The target is an Sm domain-containing protein from Paenibacillus.

Target sequence: MLDQQQSTQPTFDQNMFLNTLRKKRTKCTVITVNGVQIKGTIGAFDKYVIVLQDSFGKQHTLYKSALSTIIPEFPVDLHPSSASQ

Starting nanobody, numbered sequentially along the chain: QVQLQESGGGLVMTGGSLRLSCAVSGRISGNYALAWFRQAPGKEREFVSGMEWSSGTTYSADSVKDRFTISRDKTKNTVYLQMNSLKPEDTAVYYCAAAYALIFSGRPFPAAFQYWGQGTQVTVSS

A model of the two together, with the target as the first chain:
């Protein structure tokens, strides 16, 4: 249970990133594995899918296995203080 | 603002090795992906190898995954590409790129990357 998953997880994880984008309604470009680009905001997500709402109000339900990248329009702060390193 | 500077390119014989370096200026967090792309004359820029900065998770194109290894040194803020068993087909300008993005596939597109270095030439002669 712990060996591959989460016991030593760094401070960043995918769900934290996705949830921050959803909560802040950050505009994103989603690129599929075939190179199709879809712009919108994340409305919901779970283990398998991401729901993206575009500027025309259409919802796109996208399997994570069909995604290449999600690119927010702006960097988002995932930490309570600045992430100076 | 992130700035990238490649080094380590040059001329090498078939079968030889090179190590490329990409010095990163500015702050990057666990949200950043670093990658190497290459572009041969007359061809489109193609993905070579990349990593998620914080986790160290790596991805490589199938054509190079047995020969090229991406790595990083967090204390030097530097990404490396170790290229072994070089072939004439590896001749290209190699670019370091960075993206503030979530990567789901081991083949990200150049369009996903916001920051690019100027490139370093690698030439493999027979």
């Amino acid at each position: 249970m712990l060996d591959q998953q989460q016991s030593t997880q760094p401070t960043f994880d995918q769900n934290m990133f996705l949830n921050t984008l959803r909560k802040k309604r950050t505009k994103c470009t989603v690129i599929t594995v075939n190179g199709v680009q879809i712009k919108g905001t994340i409305g919901a997500f779970d283990k398998y899918v991401i729901v993206l709402q575009d500027s025309f109000g259409k919802q796109h339900t996208l399997y994570k296995s069909a995604l290449s990248t999600i690119i927010p329009e702006f960097p988002v702060d995932l930490h309570p203080s600045s992430a100076s390193q | 603002q992130v700035q990238l500077q490649e080094s380590g390119g040059g001329l090498v014989m078939t079968g030889g090795s090179l190590r490329l370096s990409c010095a990163v200026s500015g702050r990057i967090s666990g949200n950043y992906a670093l990658a190497w792309f290459r572009q041969a004359p007359g061809k489109e820029r193609e993905f070579v190898s990349g990593m998620e900065w914080s986790s160290g998770t790596t991805y490589s194109a199938d054509s190079v995954k047995d020969r090229f290894t991406i790595s990083r040194d967090k204390t030097k803020n530097t990404v490396y590409l170790q290229m072994n068993s070089l072939k004439p087909e590896d001749t290209a300008v190699y670019y370091c790129a960075a993206a503030y993005a979530l990567i789901f596939s081991g083949r990200p597109f150049p369009a996903a990357f916001q920051y690019w270095g100027q490139g370093t030439q690698v030439t493999v002669s027979s």

Every structure and outcome here comes from computation, not from measured binding.

What happens with tryptophan in place of Arg27 and serine in place of Gly30, both in the binder's CDR1? The pair is predicted to be harmful. Neither original residue holds steadily to the target, and their replacements only graze it: Trp27 at the target's His79, Ser30 at Leu78 and His79. These faint contacts do not explain the setback, and neither swap can be blamed alone.

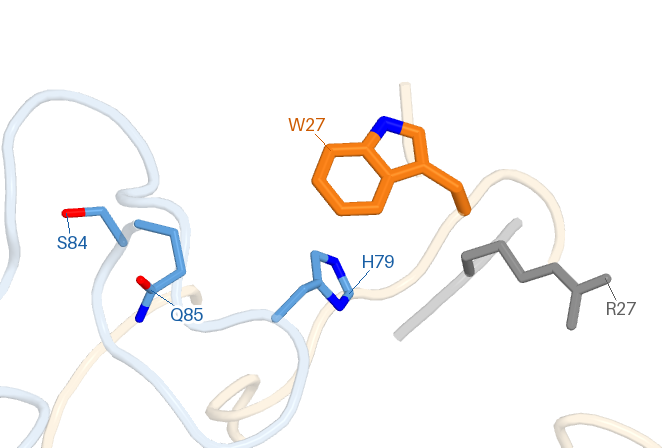
Tryptophan in place of Arg27 near the target's His79, Ser84 and Gln85, with the old side chain gray, the new one orange and target residues blue. Dashes in these pictures mark polar contacts in a single prediction; the text follows the consensus of the predictions, so the two can differ.

Does CDR3 accept proline in place of Ala112? The swap is predicted to destabilize the complex severely. Alanine rests against Thr69 and Ile71 on a target strand, whereas with proline the nanobody cannot be placed reliably. Proline restricts the backbone and removes its amide hydrogen, so it may disturb the shape of the loop.

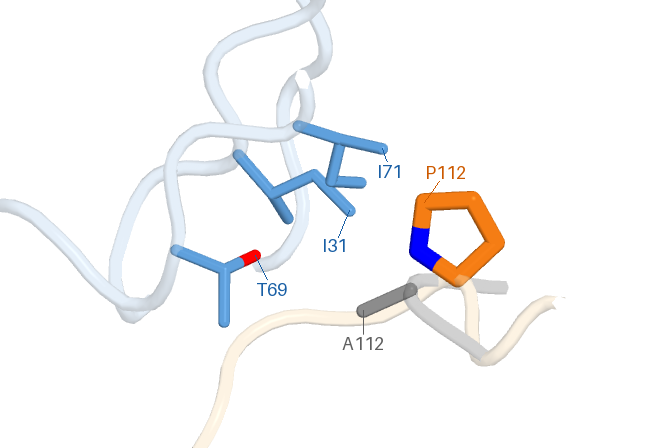
Proline in place of Ala112, laid onto the earlier pose beside the target's Ile31, Thr69 and Ile71.

How about histidine in place of Phe109, also in CDR3? This is predicted to be very harmful. Phenylalanine covers the target's Ile31, Val33, Gly35 and Ser68, and the histidine variant has no dependable binding arrangement. A smaller, more polar ring is probably a poor cover for this largely nonpolar patch.

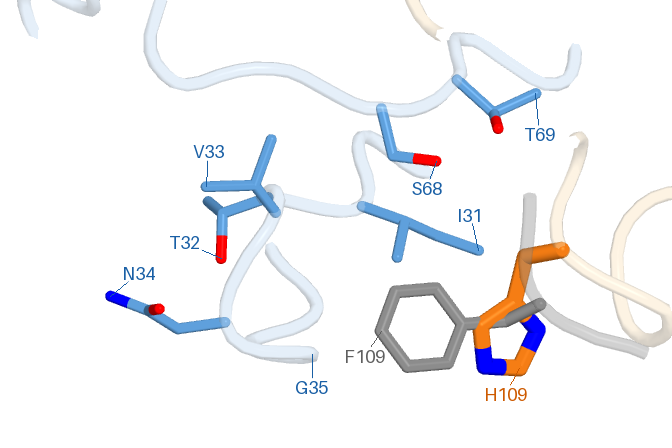
Histidine in place of Phe109, with target residues Ile31 through Gly35 and Ser68.

And aspartate in place of Phe109? It too is predicted to destabilize the complex greatly, leaving the nanobody's position uncertain. Aspartate has no ring to lay over the target's Ile31 and Val33, and burying its charge there would likely be costly.

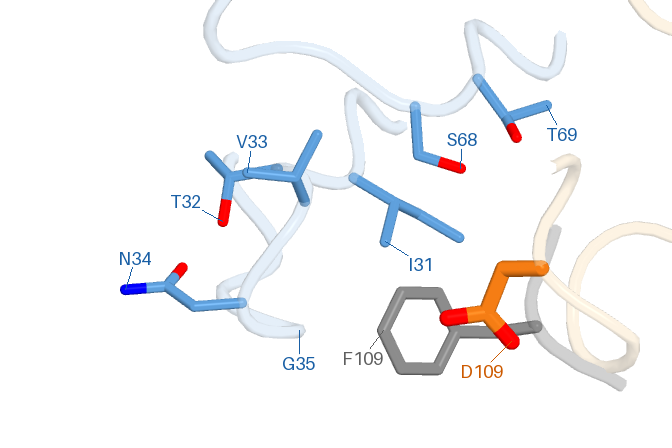
Aspartate in place of Phe109, with target residues Ile31 through Gly35 and Ser68.

What does leucine in place of Gly30 do in CDR1? It is predicted to be harmless but no improvement, so the starting design remains the incumbent, the best so far. Glycine has no lasting contact, and leucine just brushes the target's Val76 and Leu78. A hydrophobic side chain apparently earns little when so little of it meets the target.

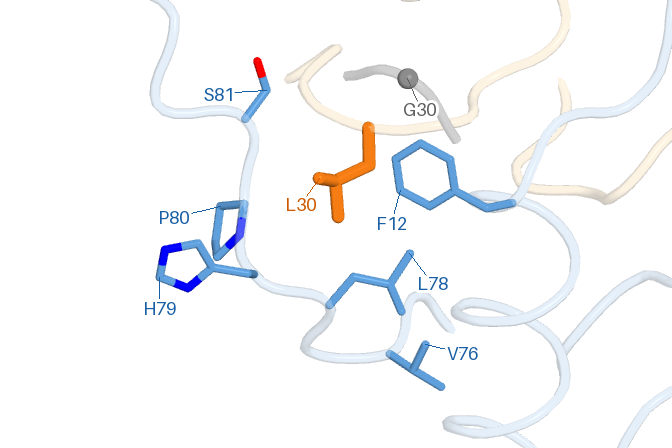
Leucine in place of Gly30 near the target's Val76, Leu78 and His79.

Is there room in CDR3 for phenylalanine in place of Gln114? The variant is predicted to be severely harmful. Glutamine only skims the target's Ile71, yet with phenylalanine no trustworthy complex emerges. Losing so light a contact hardly explains this, though the ring might upset how the loop folds.

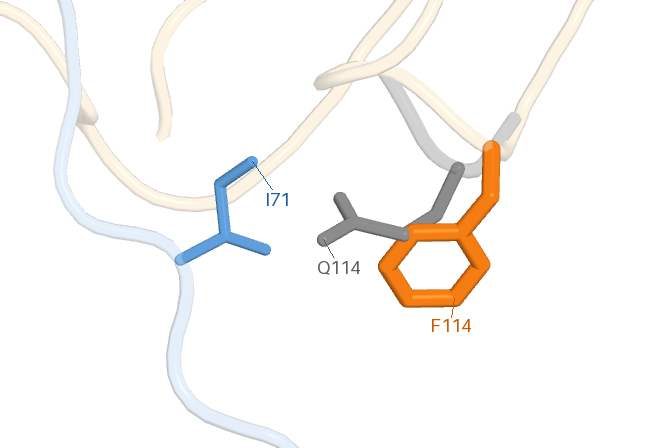
Phenylalanine in place of Gln114, laid onto the earlier pose beside the target's Ile71.

What follows from serine in place of Ile28, in CDR1? This swap is predicted to destabilize the complex. Neither residue keeps in contact with the target, but the binder's Asn31 and Tyr100 both lose the target's Phe17, and Tyr100 also loses Pro72. The isoleucine may support the binding loops from within, which would let it matter from a distance.

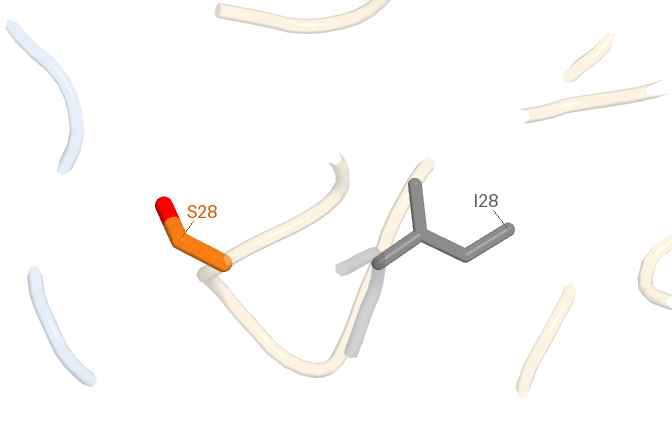
Serine in place of Ile28, with the old binder laid onto the new pose and no target residue near enough to draw.

What if a charge is reversed, with glutamate in place of Arg27? The reversal is predicted to be harmless, and the incumbent stays. Neither side chain engages the target consistently, which suggests that the sign of the charge matters little here.

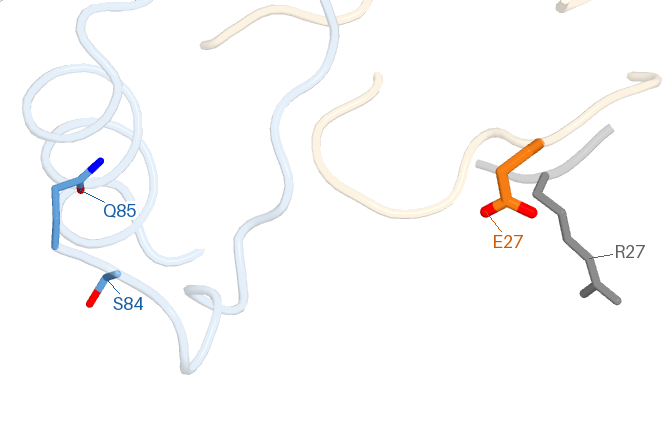
Glutamate in place of Arg27, with the target's Ser84 and Gln85.

How does the binder fare with glutamine in place of Arg27 and, in CDR3, phenylalanine in place of Tyr100? Together they are predicted to be helpful, and this variant becomes the incumbent. Position 27 still has no regular partner. Phe100 keeps tyrosine's contacts with the target's Phe17, Pro72, Pro75 and Val76, while giving up the hydrogen bond to the Val76 backbone. Those nonpolar neighbors may suit a ring without a hydroxyl, but the gain belongs to the pair, since neither swap is tested alone.

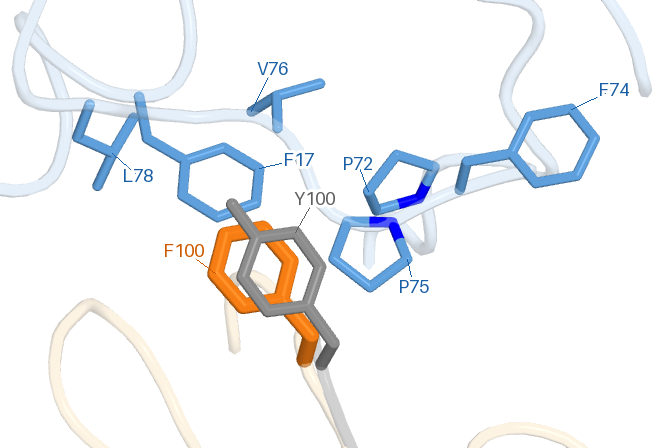
Phenylalanine in place of Tyr100 among the target's Phe17, Pro72, Pro75 and Val76.

What comes of leucine in place of Phe104, in CDR3? Leucine is predicted to stabilize the complex and joins the incumbent. Phenylalanine reaches the target's Gln14, Ile50, Lys64, Leu67, Ser68 and Ile70. Leucine lies against only Leu67 and Ile70, but the backbone hydrogen bond to Ser68 survives, and the binder's Leu102 now nestles against Ile70 as well. The smaller side chain may let the loop settle more snugly along the target's strand, so touching more residues need not mean fitting better.

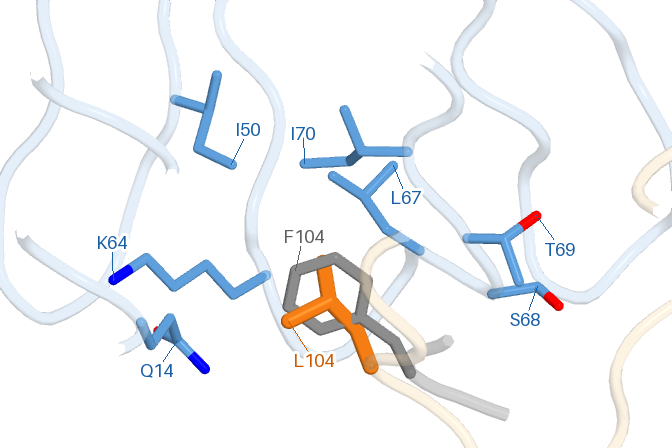
Leucine in place of Phe104, with the target's Gln14, Ile50, Lys64, Leu67, Ser68 and Ile70.

Now what about phenylalanine in place of Leu104, together with serine in place of Ala111 in the same loop? The combination is predicted to be harmful, so the incumbent keeps its leucine and alanine. The ring recovers its wider contacts, while the binder's Leu102 loses its side-chain contact with the target's Ile70. Ser111, like alanine, only brushes the target's Ile31 and Gln37. The result agrees with the preference for leucine just seen, although serine may share the blame.

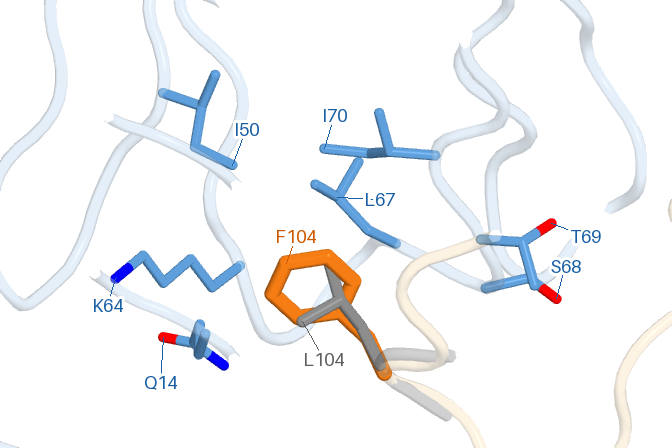
Phenylalanine in place of Leu104, with the target's Gln14, Ile50, Lys64, Leu67, Ser68 and Ile70.

What is the effect of glycine in place of Asn31, in the binder's CDR1? It is predicted to be helpful and is carried forward. In the incumbent, asparagine leans on the target's Phe12 and Phe17. Glycine makes only glancing contact with these and Leu78, while the binder's Leu104 gains contact with the target's Gln14. Taking a polar amide away from aromatic rings, or freeing the backbone, may allow a closer fit elsewhere.

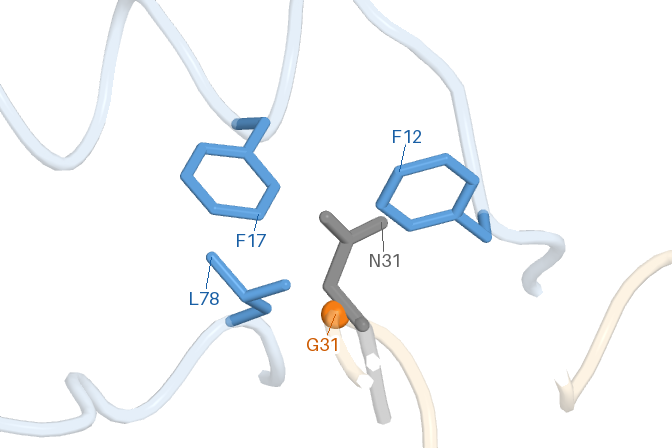
Glycine in place of the binder's Asn31, with the target's Phe12, Phe17 and Leu78.

Can leucine serve in place of Phe100? This variant is predicted to destabilize the complex and is set aside. Phenylalanine by now spans the target's Phe17, Pro72, Pro75, Val76 and Leu78, but leucine holds only the prolines. The binder's Ser105 also sits less closely against the target's Ser68. Hydrophobicity alone seems insufficient at a site broad enough for an aromatic ring.

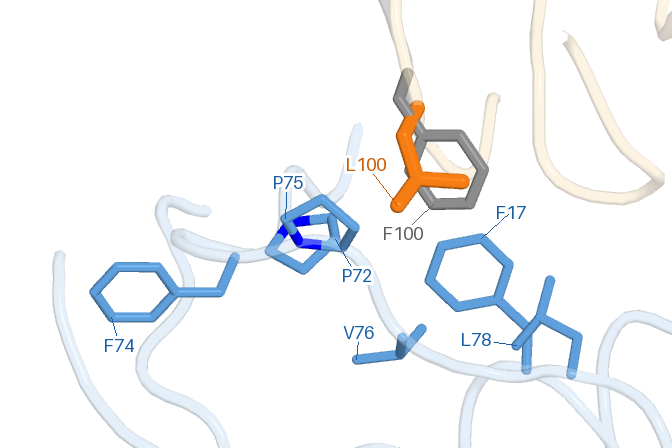
Leucine in place of Phe100 among the target's Phe17, Pro72, Pro75, Val76 and Leu78.

Where does aspartate in place of Gly30 leave the binder? The swap is predicted to be harmless, without displacing the incumbent. Glycine grazes the target's Leu78, whereas aspartate forms a hydrogen bond to His79. At this edge of the interface, the new bond may merely replace bonds to water. As with leucine here, added contact brings no clear benefit.

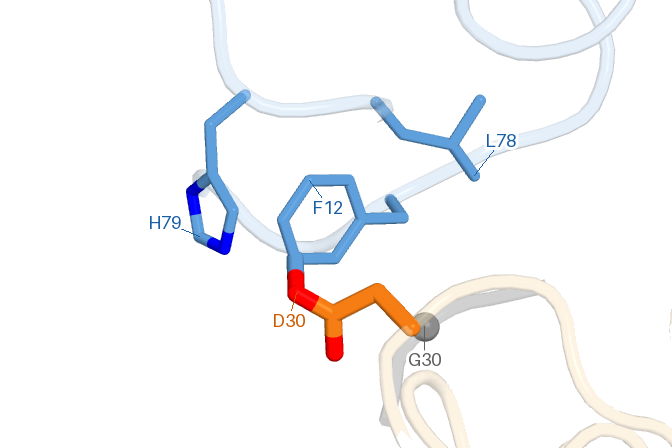
Aspartate in place of Gly30, with the target's Phe12, Leu78 and His79.

What about tyrosine in place of Phe109? Tyrosine is predicted to be harmless, an even trade that is not kept. Its ring still covers the target's Ile31, Val33, Gly35 and Ser68, though no longer Asn34, and it adds hydrogen bonds to the backbone of Val33 and Gly35. The backbone of the binder's Arg107 gains a hydrogen bond to the target's Ser68, while the binder's Ser105 loses some contact there. The shared ring probably does most of the work.

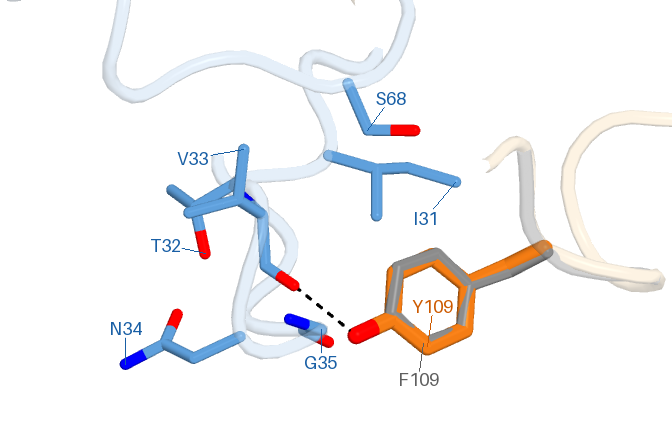
Tyrosine in place of Phe109, with target residues Ile31 through Gly35 and Ser68.

How does CDR3 respond to glycine in place of Ser105? The swap is predicted to be neutral, and serine stays. Serine lies against the target's Ser68, their backbones joined by a hydrogen bond, while glycine only skims Leu67 and Ser68. The backbone of the binder's Arg107 picks up a hydrogen bond to Ser68, which may compensate.

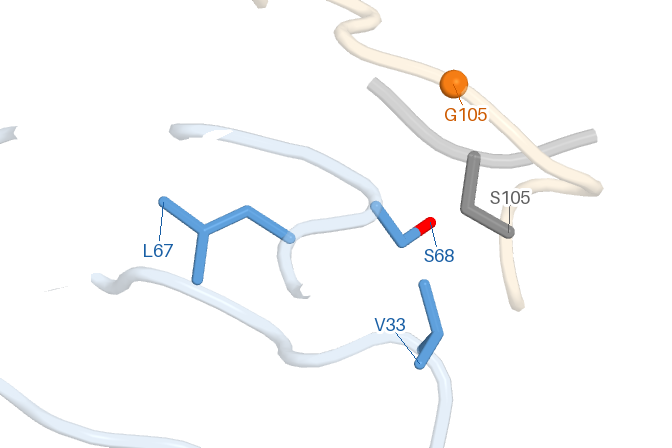
Glycine in place of Ser105, with the target's Val33, Leu67 and Ser68.

What happens with valine in place of Phe109? It is predicted to be harmful, and the incumbent stands. Of the patch formed by the target's Ile31, Val33, Asn34, Gly35 and Ser68, valine reaches only Ile31. It does less damage than histidine or aspartate did in the starting design, perhaps because it is nonpolar, but it seems too short to replace the ring.

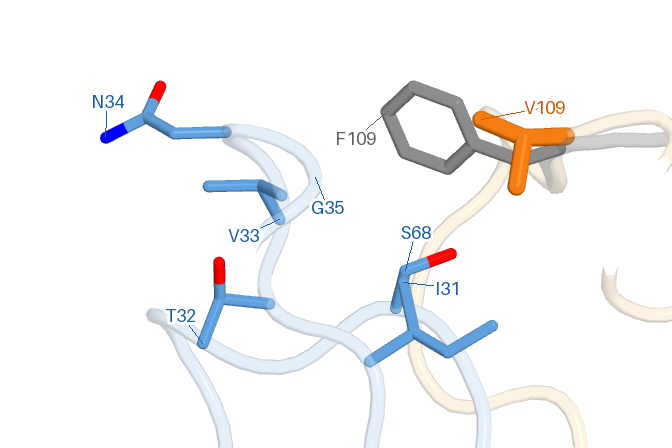
Valine in place of Phe109, with target residues Ile31 through Gly35 and Ser68.

The best design overall carries Gln27, Gly31, Phe100 and Leu104. Its modelled interface is confident, and it is predicted to form a far more stable complex than the starting nanobody.

Final sequence: QVQLQESGGGLVMTGGSLRLSCAVSGQISGGYALAWFRQAPGKEREFVSGMEWSSGTTYSADSVKDRFTISRDKTKNTVYLQMNSLKPEDTAVYYCAAAFALILSGRPFPAAFQYWGQGTQVTVSS

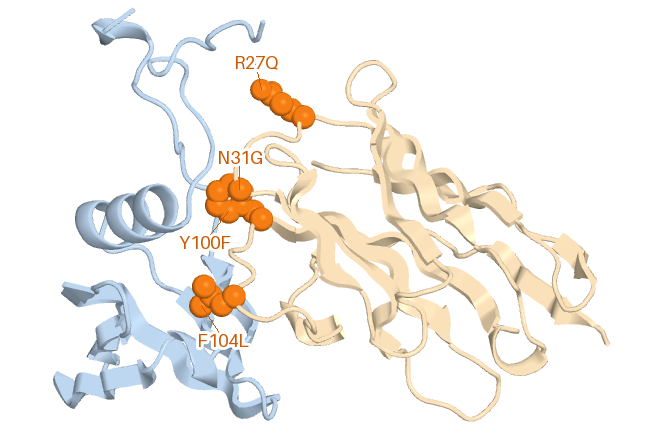
The whole final complex, with the target pale blue, the binder pale orange and the side chains that differ from the start as orange spheres.

So what does this target want from a binder? The predictions favor a CDR3 that runs along the target's strand, with backbone hydrogen bonds from Leu102 to the target's Ile70 and from Leu104 and Ser105 to its Ser68. The binder's Leu102 also reaches the target's Phe12, Gln14, Phe17 and Leu18, while Ala101, Ile103 and Ala112 cover the target's Thr69 and Ile71. From CDR2, Glu52 meets the target's Phe12. Of these supporting residues, only Ser105 and Ala112 are ever varied.

Side-chain size has to suit each site. The predictions favor an aromatic ring at binder position 100, between the target's Phe17 and its prolines, and phenylalanine or tyrosine at 109, over the target's Ile31 and Val33. At 104 they prefer leucine to phenylalanine. In CDR1 they favor glycine at 31 and keeping Ile28, while the single swaps at 27 and 30 make little difference.

They argue against histidine, aspartate or valine at 109, leucine at 100, proline at 112, phenylalanine at 114, serine at 28, and tryptophan at 27 paired with serine at 30. Extra contacts at the rim bring no predicted gain, whereas a well-fitted, largely nonpolar CDR3 appears to carry the interface.